# Side-chain substitutions in a nanobody against an Amycolatopsis carrier domain-containing protein

Target, a carrier domain-containing protein from Amycolatopsis: MSHGEHAPADRQDLDGLVIGIWRDVLSGPVGPDDDFFALGGDSIKAGQIVARLRKQARTGLSLAEFLAEVSTPRELAALVRARAV

Starting nanobody, numbered sequentially along the chain: QVQLVETGGGLVQPGGSLKLSCAASGSITDLFLMGWYRQAPGKQRELVATMAKDIPLISEDSVKGRFTISRDNAKNTVYLQMNSLKPEDTAVYYCNARGKYRPEGNYWGQGTQVTVSS

Backbone model:
Amino acid sequence: MSHGEHAPADRQDLDGLVIGIWRDVLSGPVGPDDDFFALGGDSIKAGQIVARLRKQARTGLSLAEFLAEVSTPRELAALVRARAV
Amino acid sequence: QVQLVETGGGLVQPGGSLKLSCAASGSITDLFLMGWYRQAPGKQRELVATMAKDIPLISEDSVKGRFTISRDNAKNTVYLQMNSLKPEDTAVYYCNARGKYRPEGNYWGQGTQVTVSS
């Protein structure tokens, strides 16, 4: 029979997921406090991040909210937690 | 410094339309986003729509299909066309502009009242 199930992913798992998505889309190293645009982000890459995150974290985050309110992976993770959709 | 001047608010019946304008002046070269937030009485301010360069983005699902954001680059002006207005759209609408990199300025207009009532 299955072993004891893990609790739902905690915020550390979300932070790692967000950083991983940024690394994939921006094709380079990404730390939790690195600025999206300083890393070479743009509106197209922002859309790619939002689309992946909506699928993988089941969030209602919009591209408009990402561009208007997010600068770093840590901020994105916090926004996703705050919206909990 | 950046100055934002909003116009176009007012009182309108349900189903009516309004067009808000926000003209930017001053040190506007580094602005990246220009758009609209709204705040209804007793509620948190929420992002409605923004222009990222020439890309219109709508944030609120409840206004998709009814509101359109557009930009006149020659006038440094962003517009919010609001159609099929509902009482739920009643709020103070604020123009917001910000630069690409923080801690660059985050600028707000004075707000314009939109009231949808019979």

All structures and outcomes here come from computational prediction, and no affinity was measured.

## Arg98→Tyr

Replacing Arg98 with tyrosine in CDR3 lowered predicted affinity. The arginine had packed against the target's Ala68 and hydrogen-bonded to its backbone, whereas the variant could not be placed with confidence. A rigid phenol ring probably could not match the reach and hydrogen bonding of arginine. The starting nanobody remained the parent sequence.

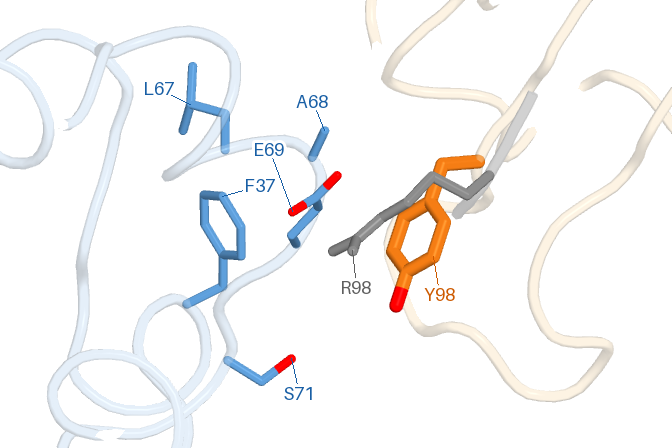
Arg98→Tyr laid onto the parent's pose, with the old side chain in gray, the new one in orange, and target residues including Ala68 and Glu69 in blue. Throughout, dashed lines are the polar contacts of just the one model drawn; the text follows the consensus of the predictions, so the two can differ.

## Ala52→Leu, Lys53→Gly and Ile55→Gly

Together, these CDR2 substitutions weakened the modelled interaction. Ala52 had only grazed the target's Ser43 and Leu67, Ile55 had brushed Ser43, and Lys53 had made no lasting contact. Such sparse contacts did not explain why the variant lacked a reliable pose. Two new glycines may have loosened the loop, but no substitution could be singled out, and none was kept.

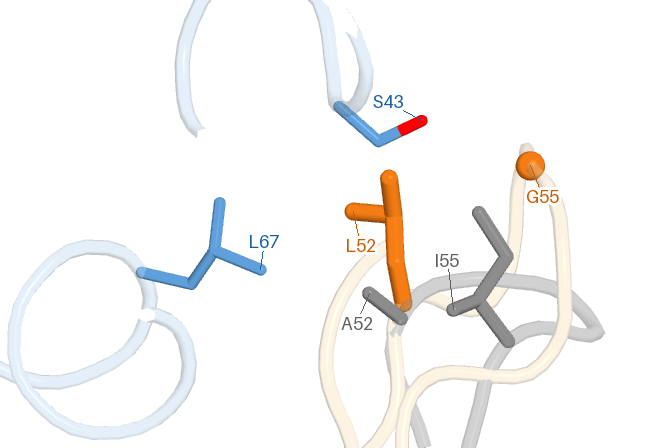
Ala52→Leu and Ile55→Gly beside target Ser43 and Leu67.

## Leu33→Thr

With Leu33→Thr in CDR1, predicted affinity rose. Leucine had packed on the target's Leu67 and Ala68, while threonine retained Ala68. Elsewhere in the binder, Ala52 settled against target Leu67 and Arg98 added packing and a backbone hydrogen bond with target Glu69, although Tyr101 left target Phe37. The shorter side chain may have let its neighbors approach the helix more closely. This variant became the parent sequence.

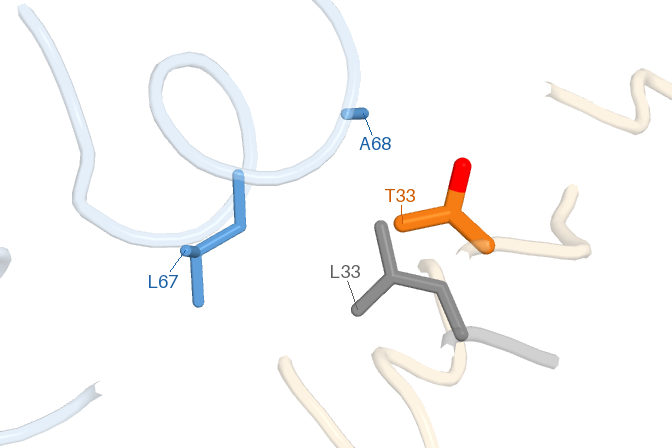
Leu33→Thr next to target Leu67 and Ala68.

## Ser59→Ile

The CDR2 variant Ser59→Ile was predicted to bind much more weakly. Serine had formed a hydrogen bond with the target's Ser62, and with isoleucine no dependable pose emerged. Isoleucine has no hydroxyl to make that bond, and its branched bulk may also have crowded the site. Ser59 was retained.

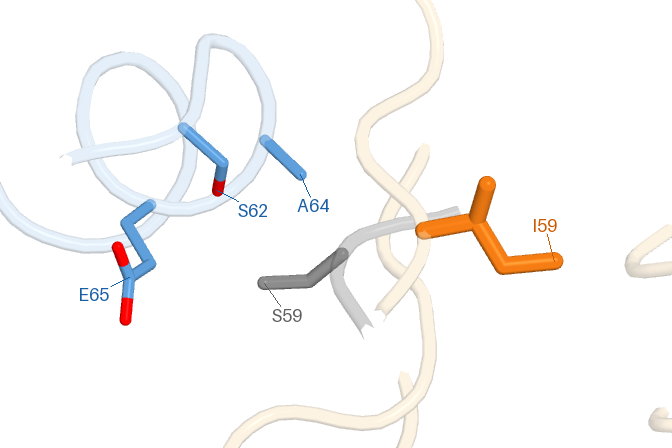
Ser59→Ile laid onto the parent's pose near target Ser62, Ala64 and Glu65.

## Leu57→Asn, Arg98→Thr and Tyr101→Glu

Predicted affinity fell sharply when these substitutions were combined, and the binder's placement became uncertain. In CDR2, Leu57 had covered the target's Leu63 and Ala64. In CDR3, Arg98 had bonded to the backbone of target Ala68 and Glu69 and to Ser71, and formed a salt bridge with Glu75, while Tyr101 had rested on target Asp35.

Each change had a plausible cost: asparagine put a polar group on a hydrophobic patch, threonine lacked arginine's length and charge, and glutamate could repel Asp35. Their shares could not be separated, and the parent sequence stood.

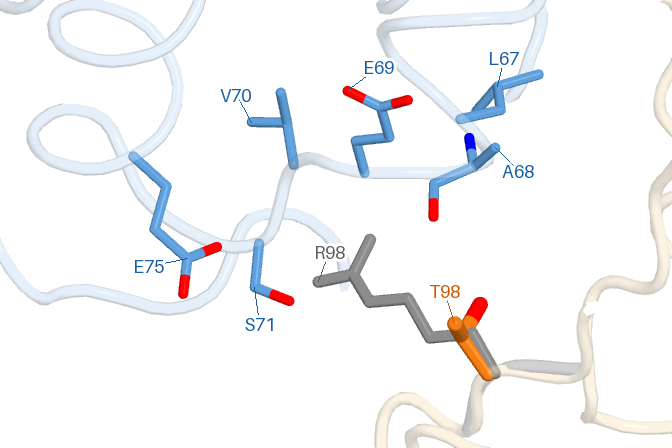
Arg98→Thr laid onto the parent's pose, with target Ala68, Glu69, Ser71 and Glu75.

## Arg98→Tyr with Thr33 present

Introduced into the Thr33 parent sequence, Arg98→Tyr made the modelled interaction far weaker. Again there was no trustworthy pose. Here the arginine had engaged the target's Glu69, Ser71 and Glu75 as well as Ala68, and an uncharged ring could not be expected to replace that polar network. The larger penalty was consistent with the arginine's larger role in this background, and Arg98 stayed.

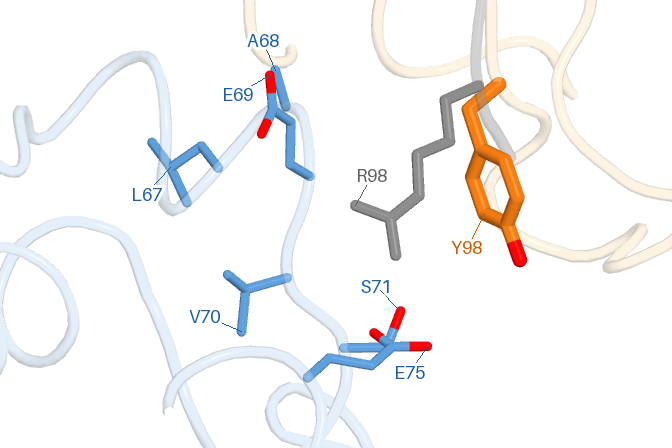
Arg98→Tyr laid onto the Thr33 parent's pose, among target Ala68, Glu69, Ser71 and Glu75.

## Thr50→Met

Thr50→Met in CDR2 was expected to hurt binding severely. Threonine had packed against the target's Ala64 and Ala68, but the methionine variant found no convincing position on the target. Alanines let a partner come close to a helix, so a compact, β-branched side chain may have fitted where a long one did not. The substitution was discarded.

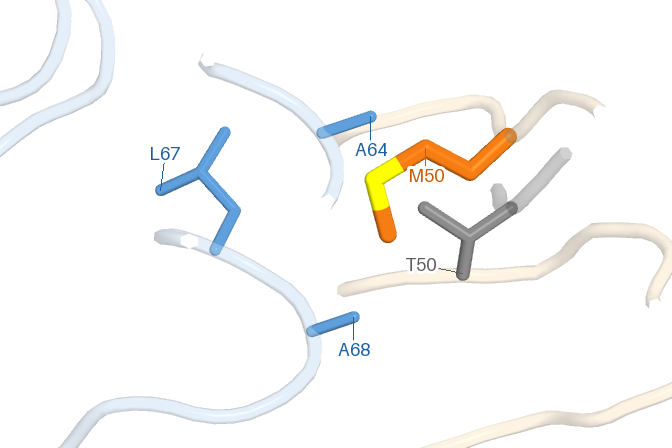
Thr50→Met facing target Ala64, Leu67 and Ala68.

## Phe32→Arg

The modelled interaction grew stronger with Phe32→Arg in CDR1. Phenylalanine had packed on the target's Phe37 and Leu67. Arginine kept the Phe37 contact and added hydrogen bonds to Ser71 and to the backbone of Leu67 and Val70. It probably suited this spot because it could both lie against an aromatic ring and donate bonds to carbonyls where the helix gives way to a loop.

In CDR3, Glu104 gained a hydrogen bond to target Ser71 but also came near the like-charged Asp35, which Tyr101 no longer touched. The new parent sequence carried Arg32 and Thr33.

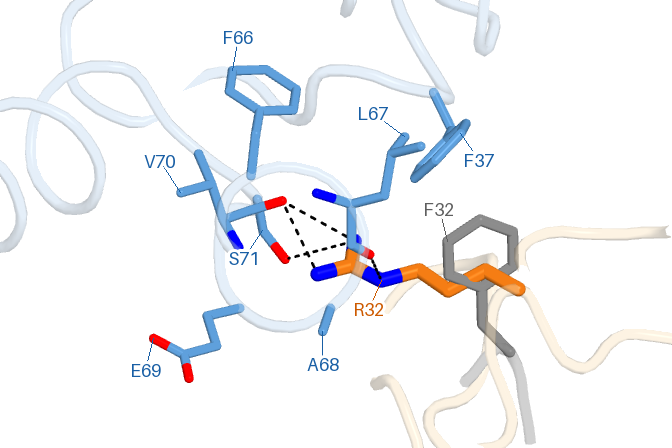
Phe32→Arg with target Phe37, Leu67, Val70 and Ser71.

## Leu57→Ala

Predicted affinity was lower for Leu57→Ala. Leucine had packed on the target's Leu63 and Ala64, whereas alanine made no steady contact, presumably being too short. The rest of the interface shifted too: binder Leu47 and Thr50 met target Ala68 and Ile55 met Phe37, but Thr33 lost its packing on Leu67 and Ala68, and Ser59 its bond to Ser62. The new contacts apparently did not compensate, so Leu57 was kept.

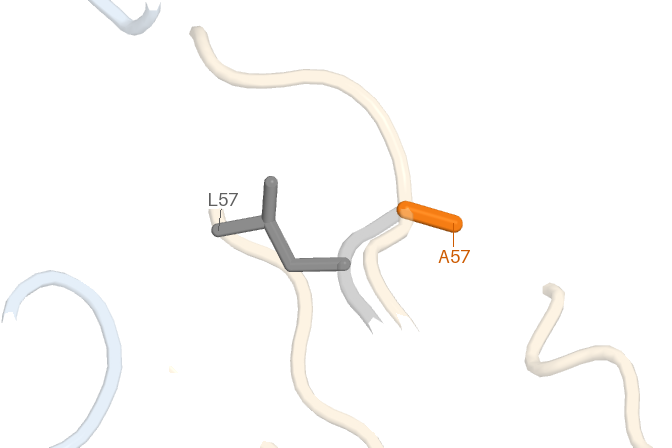
Leu57→Ala with the parent binder laid onto the variant's pose, where no target residue is near enough to be drawn.

## Thr33→Ala

Trimming Thr33 to alanine gave a variant predicted to bind more weakly. In this parent sequence threonine packed on both Leu67 and Ala68 of the target, which alanine only skimmed. Binder Thr50 gained contact with target Ala68, but Lys100 left Phe37 and Glu104 approached the negatively charged Glu75. Taken with Leu33→Thr, the result suggested that an intermediate size suited this position. Thr33 remained.

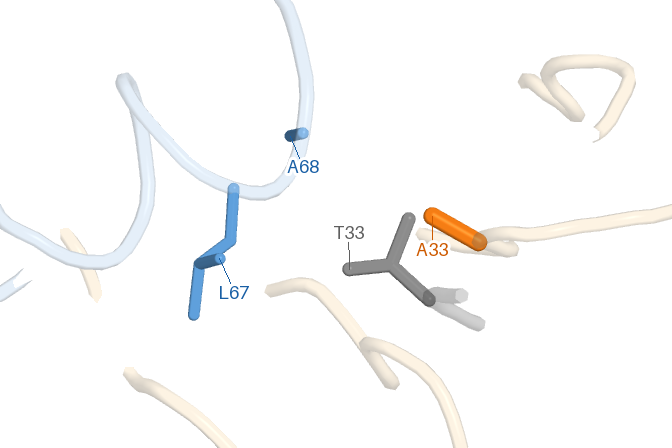
Thr33→Ala opposite target Leu67 and Ala68.

## Arg32→Leu

Arg32→Leu caused a steep fall in predicted affinity. Leucine still packed on the target's Phe37 but could not hydrogen-bond to Leu67, Val70 or Ser71. Binder Arg98 took over the backbone bonds to Leu67 and Val70 and packed on Ala68, while Lys100 lost Phe37 and Glu104 withdrew from Ser71 and Asp35. Since both phenylalanine and leucine fared worse than arginine, its polar end probably supplied the advantage. Arg32 was retained.

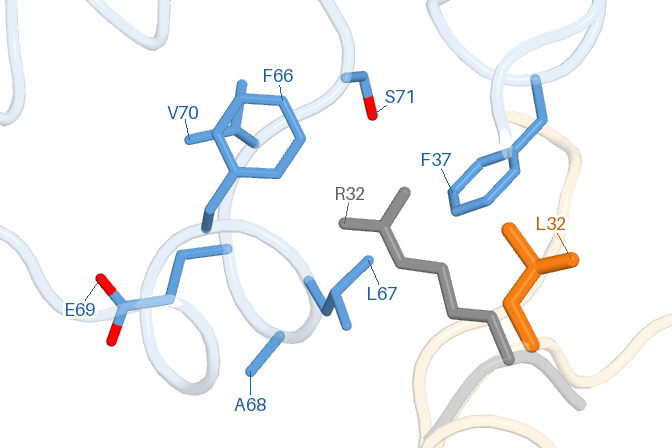
Arg32→Leu beside target Phe37, Leu67, Val70 and Ser71.

## Arg32→Tyr, Lys100→Arg and Arg102→Met

This combination in CDR1 and CDR3 had a much lower predicted affinity, and its pose was unresolved. Arg32 had supplied the hydrogen bonds just described, Lys100 had packed on the target's Phe37, and Arg102 had lain against Asp35. Losing positive charge at positions 32 and 102 may have been costly on this acidic surface, although no substitution was isolated. The parent sequence was unchanged.

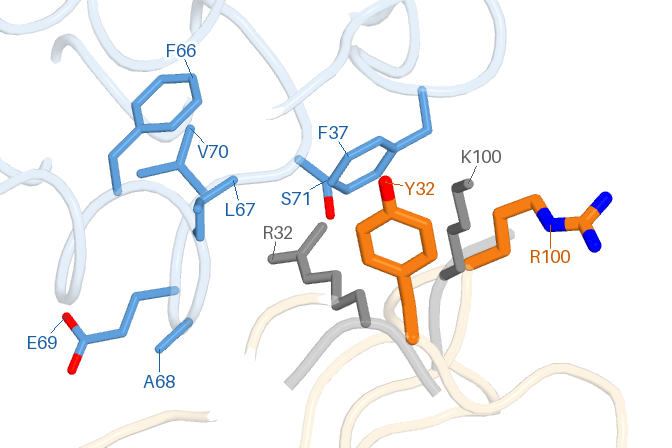
Arg32→Tyr and Lys100→Arg near target Phe37, Leu67, Val70 and Ser71.

## Thr50→Ile, Ala52→Tyr and Lys53→Gly

The variant with these CDR2 substitutions was predicted to bind more tightly. Thr50 had packed only on the target's Ala64 in this parent sequence, and isoleucine reached Ala68 as well. Tyr52 kept alanine's contact with target Leu67 and extended to Ser43. Position 53 made no stable contact before or after. Meanwhile, binder Thr33 lost its packing on Leu67 and Ala68, and Lys100 its packing on Phe37.

Isoleucine, β-branched like threonine and unlike methionine, may have added nonpolar surface in a shape that fitted, while the tyrosine ring covered more of the target. The credit belonged to the set as a whole, and all three substitutions entered the parent sequence.

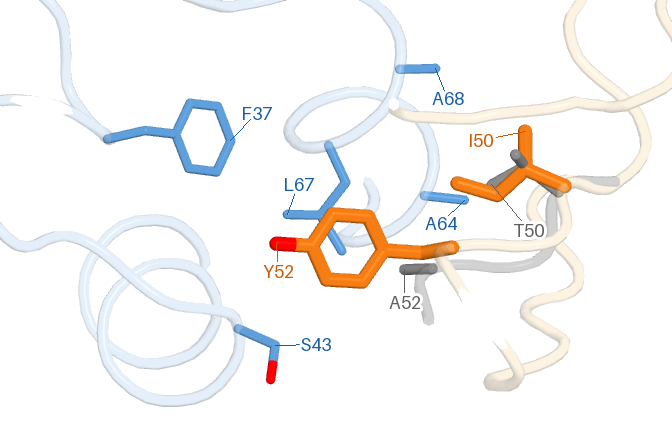
Thr50→Ile and Ala52→Tyr against target Ser43, Ala64, Leu67 and Ala68.

## Thr33→Ser, Ser59→Pro and Arg98→Pro

The modelled interaction weakened greatly with these substitutions, one in each CDR, and no credible pose remained. Thr33 had by now been only lightly touching the target's Leu67 and Ala68. Ser59, however, had bonded to target Ser62, and Arg98 to the backbone of Ala68 and Glu69. Proline could make none of those hydrogen bonds and may also have distorted the binder's backbone. The set was not carried forward.

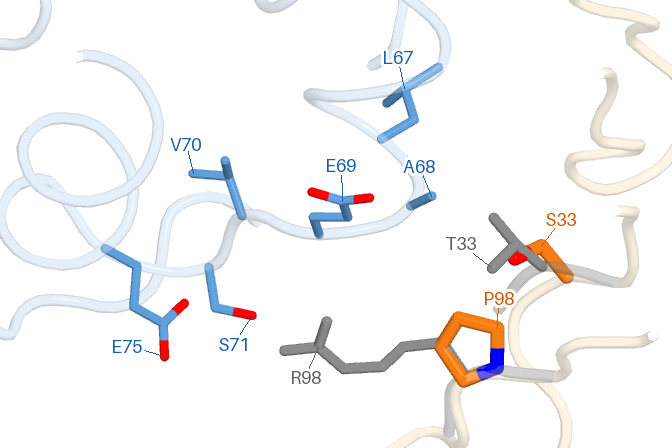
Arg98→Pro and Thr33→Ser laid onto the parent's pose, near target Leu67, Ala68 and Glu69.

## Leu57→Ile

Exchanging Leu57 for its isomer isoleucine reduced predicted affinity. Both packed on the target's Leu63 and Ala64, so the contacts at this position did not explain the difference. Nearby, binder Ile50 lost its packing on target Ala68, suggesting that branching closer to the backbone had disturbed the fit. Leucine stayed in place.

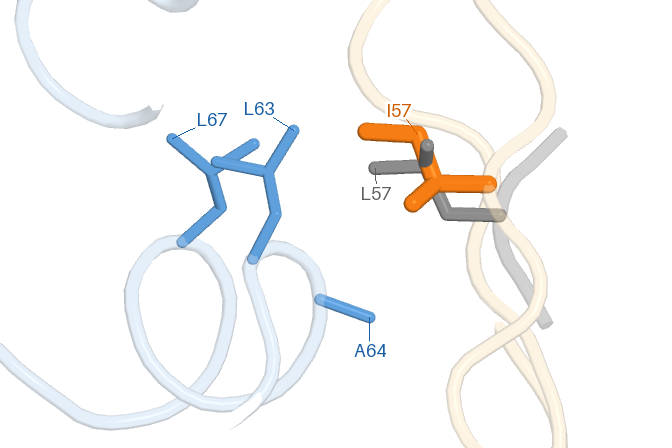
Leu57→Ile against target Leu63, Ala64 and Leu67.

## Ser59→Pro

On its own, Ser59→Pro was expected to hurt binding. Proline packed on the target's Ala64 but gave up the hydrogen bond to Ser62. As with isoleucine at this position, a nonpolar side chain seemed a poor exchange for the small hydroxyl, and Ser59 was kept.

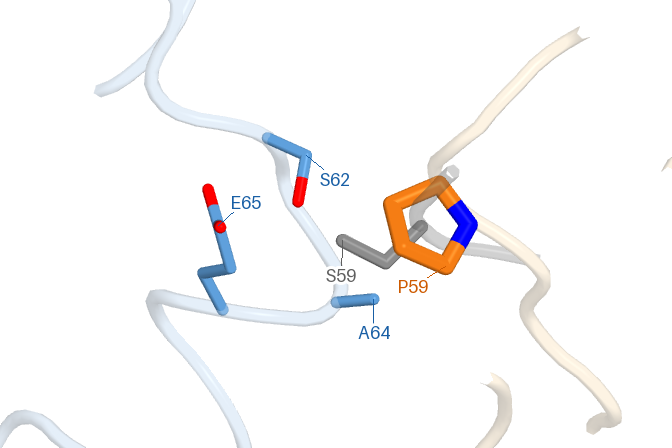
Ser59→Pro near target Ser62, Ala64 and Glu65.

## The resulting design and what the target favors

The best design combined Phe32→Arg, Leu33→Thr, Thr50→Ile, Ala52→Tyr and Lys53→Gly. Its predicted affinity was far higher than that of the starting nanobody, and its interface was modelled with moderate confidence.

Final sequence: QVQLVETGGGLVQPGGSLKLSCAASGSITDLRTMGWYRQAPGKQRELVAIMYGDIPLISEDSVKGRFTISRDNAKNTVYLQMNSLKPEDTAVYYCNARGKYRPEGNYWGQGTQVTVSS

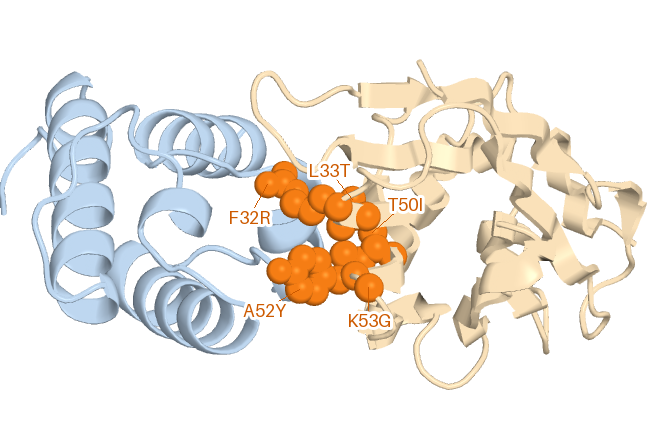
The final complex, with the target in pale blue, the binder in pale orange, and side chains that differ from the start as orange spheres.

The predictions favored close nonpolar packing along the target helix bearing Leu63, Ala64, Leu67 and Ala68. The binder supplied this with leucine at 57, framework Leu47, and isoleucine at 50 with tyrosine at 52, a pair supported only as part of a combined change. Threonine was preferred at 33, although its contacts later faded.

Around the ends of that helix, the predictions favored polar side chains. Binder Ser59 bonded to target Ser62 at one end. At the other, Arg32 lay on target Phe37 and bonded to Ser71 and the backbone of Leu67 and Val70, while Arg98 bonded to the backbone of Ala68 and Glu69. Binder Arg102 paired with target Glu75, and framework Tyr37 and CDR3 Glu104 bonded to target Glu69 and Ser71 respectively, though none of these was tested alone.

The models disfavored replacing Arg32 or Arg98 with the uncharged residues tried, putting a nonpolar residue at 59 or methionine at 50, shrinking position 33 to alanine, and shortening or reshaping Leu57.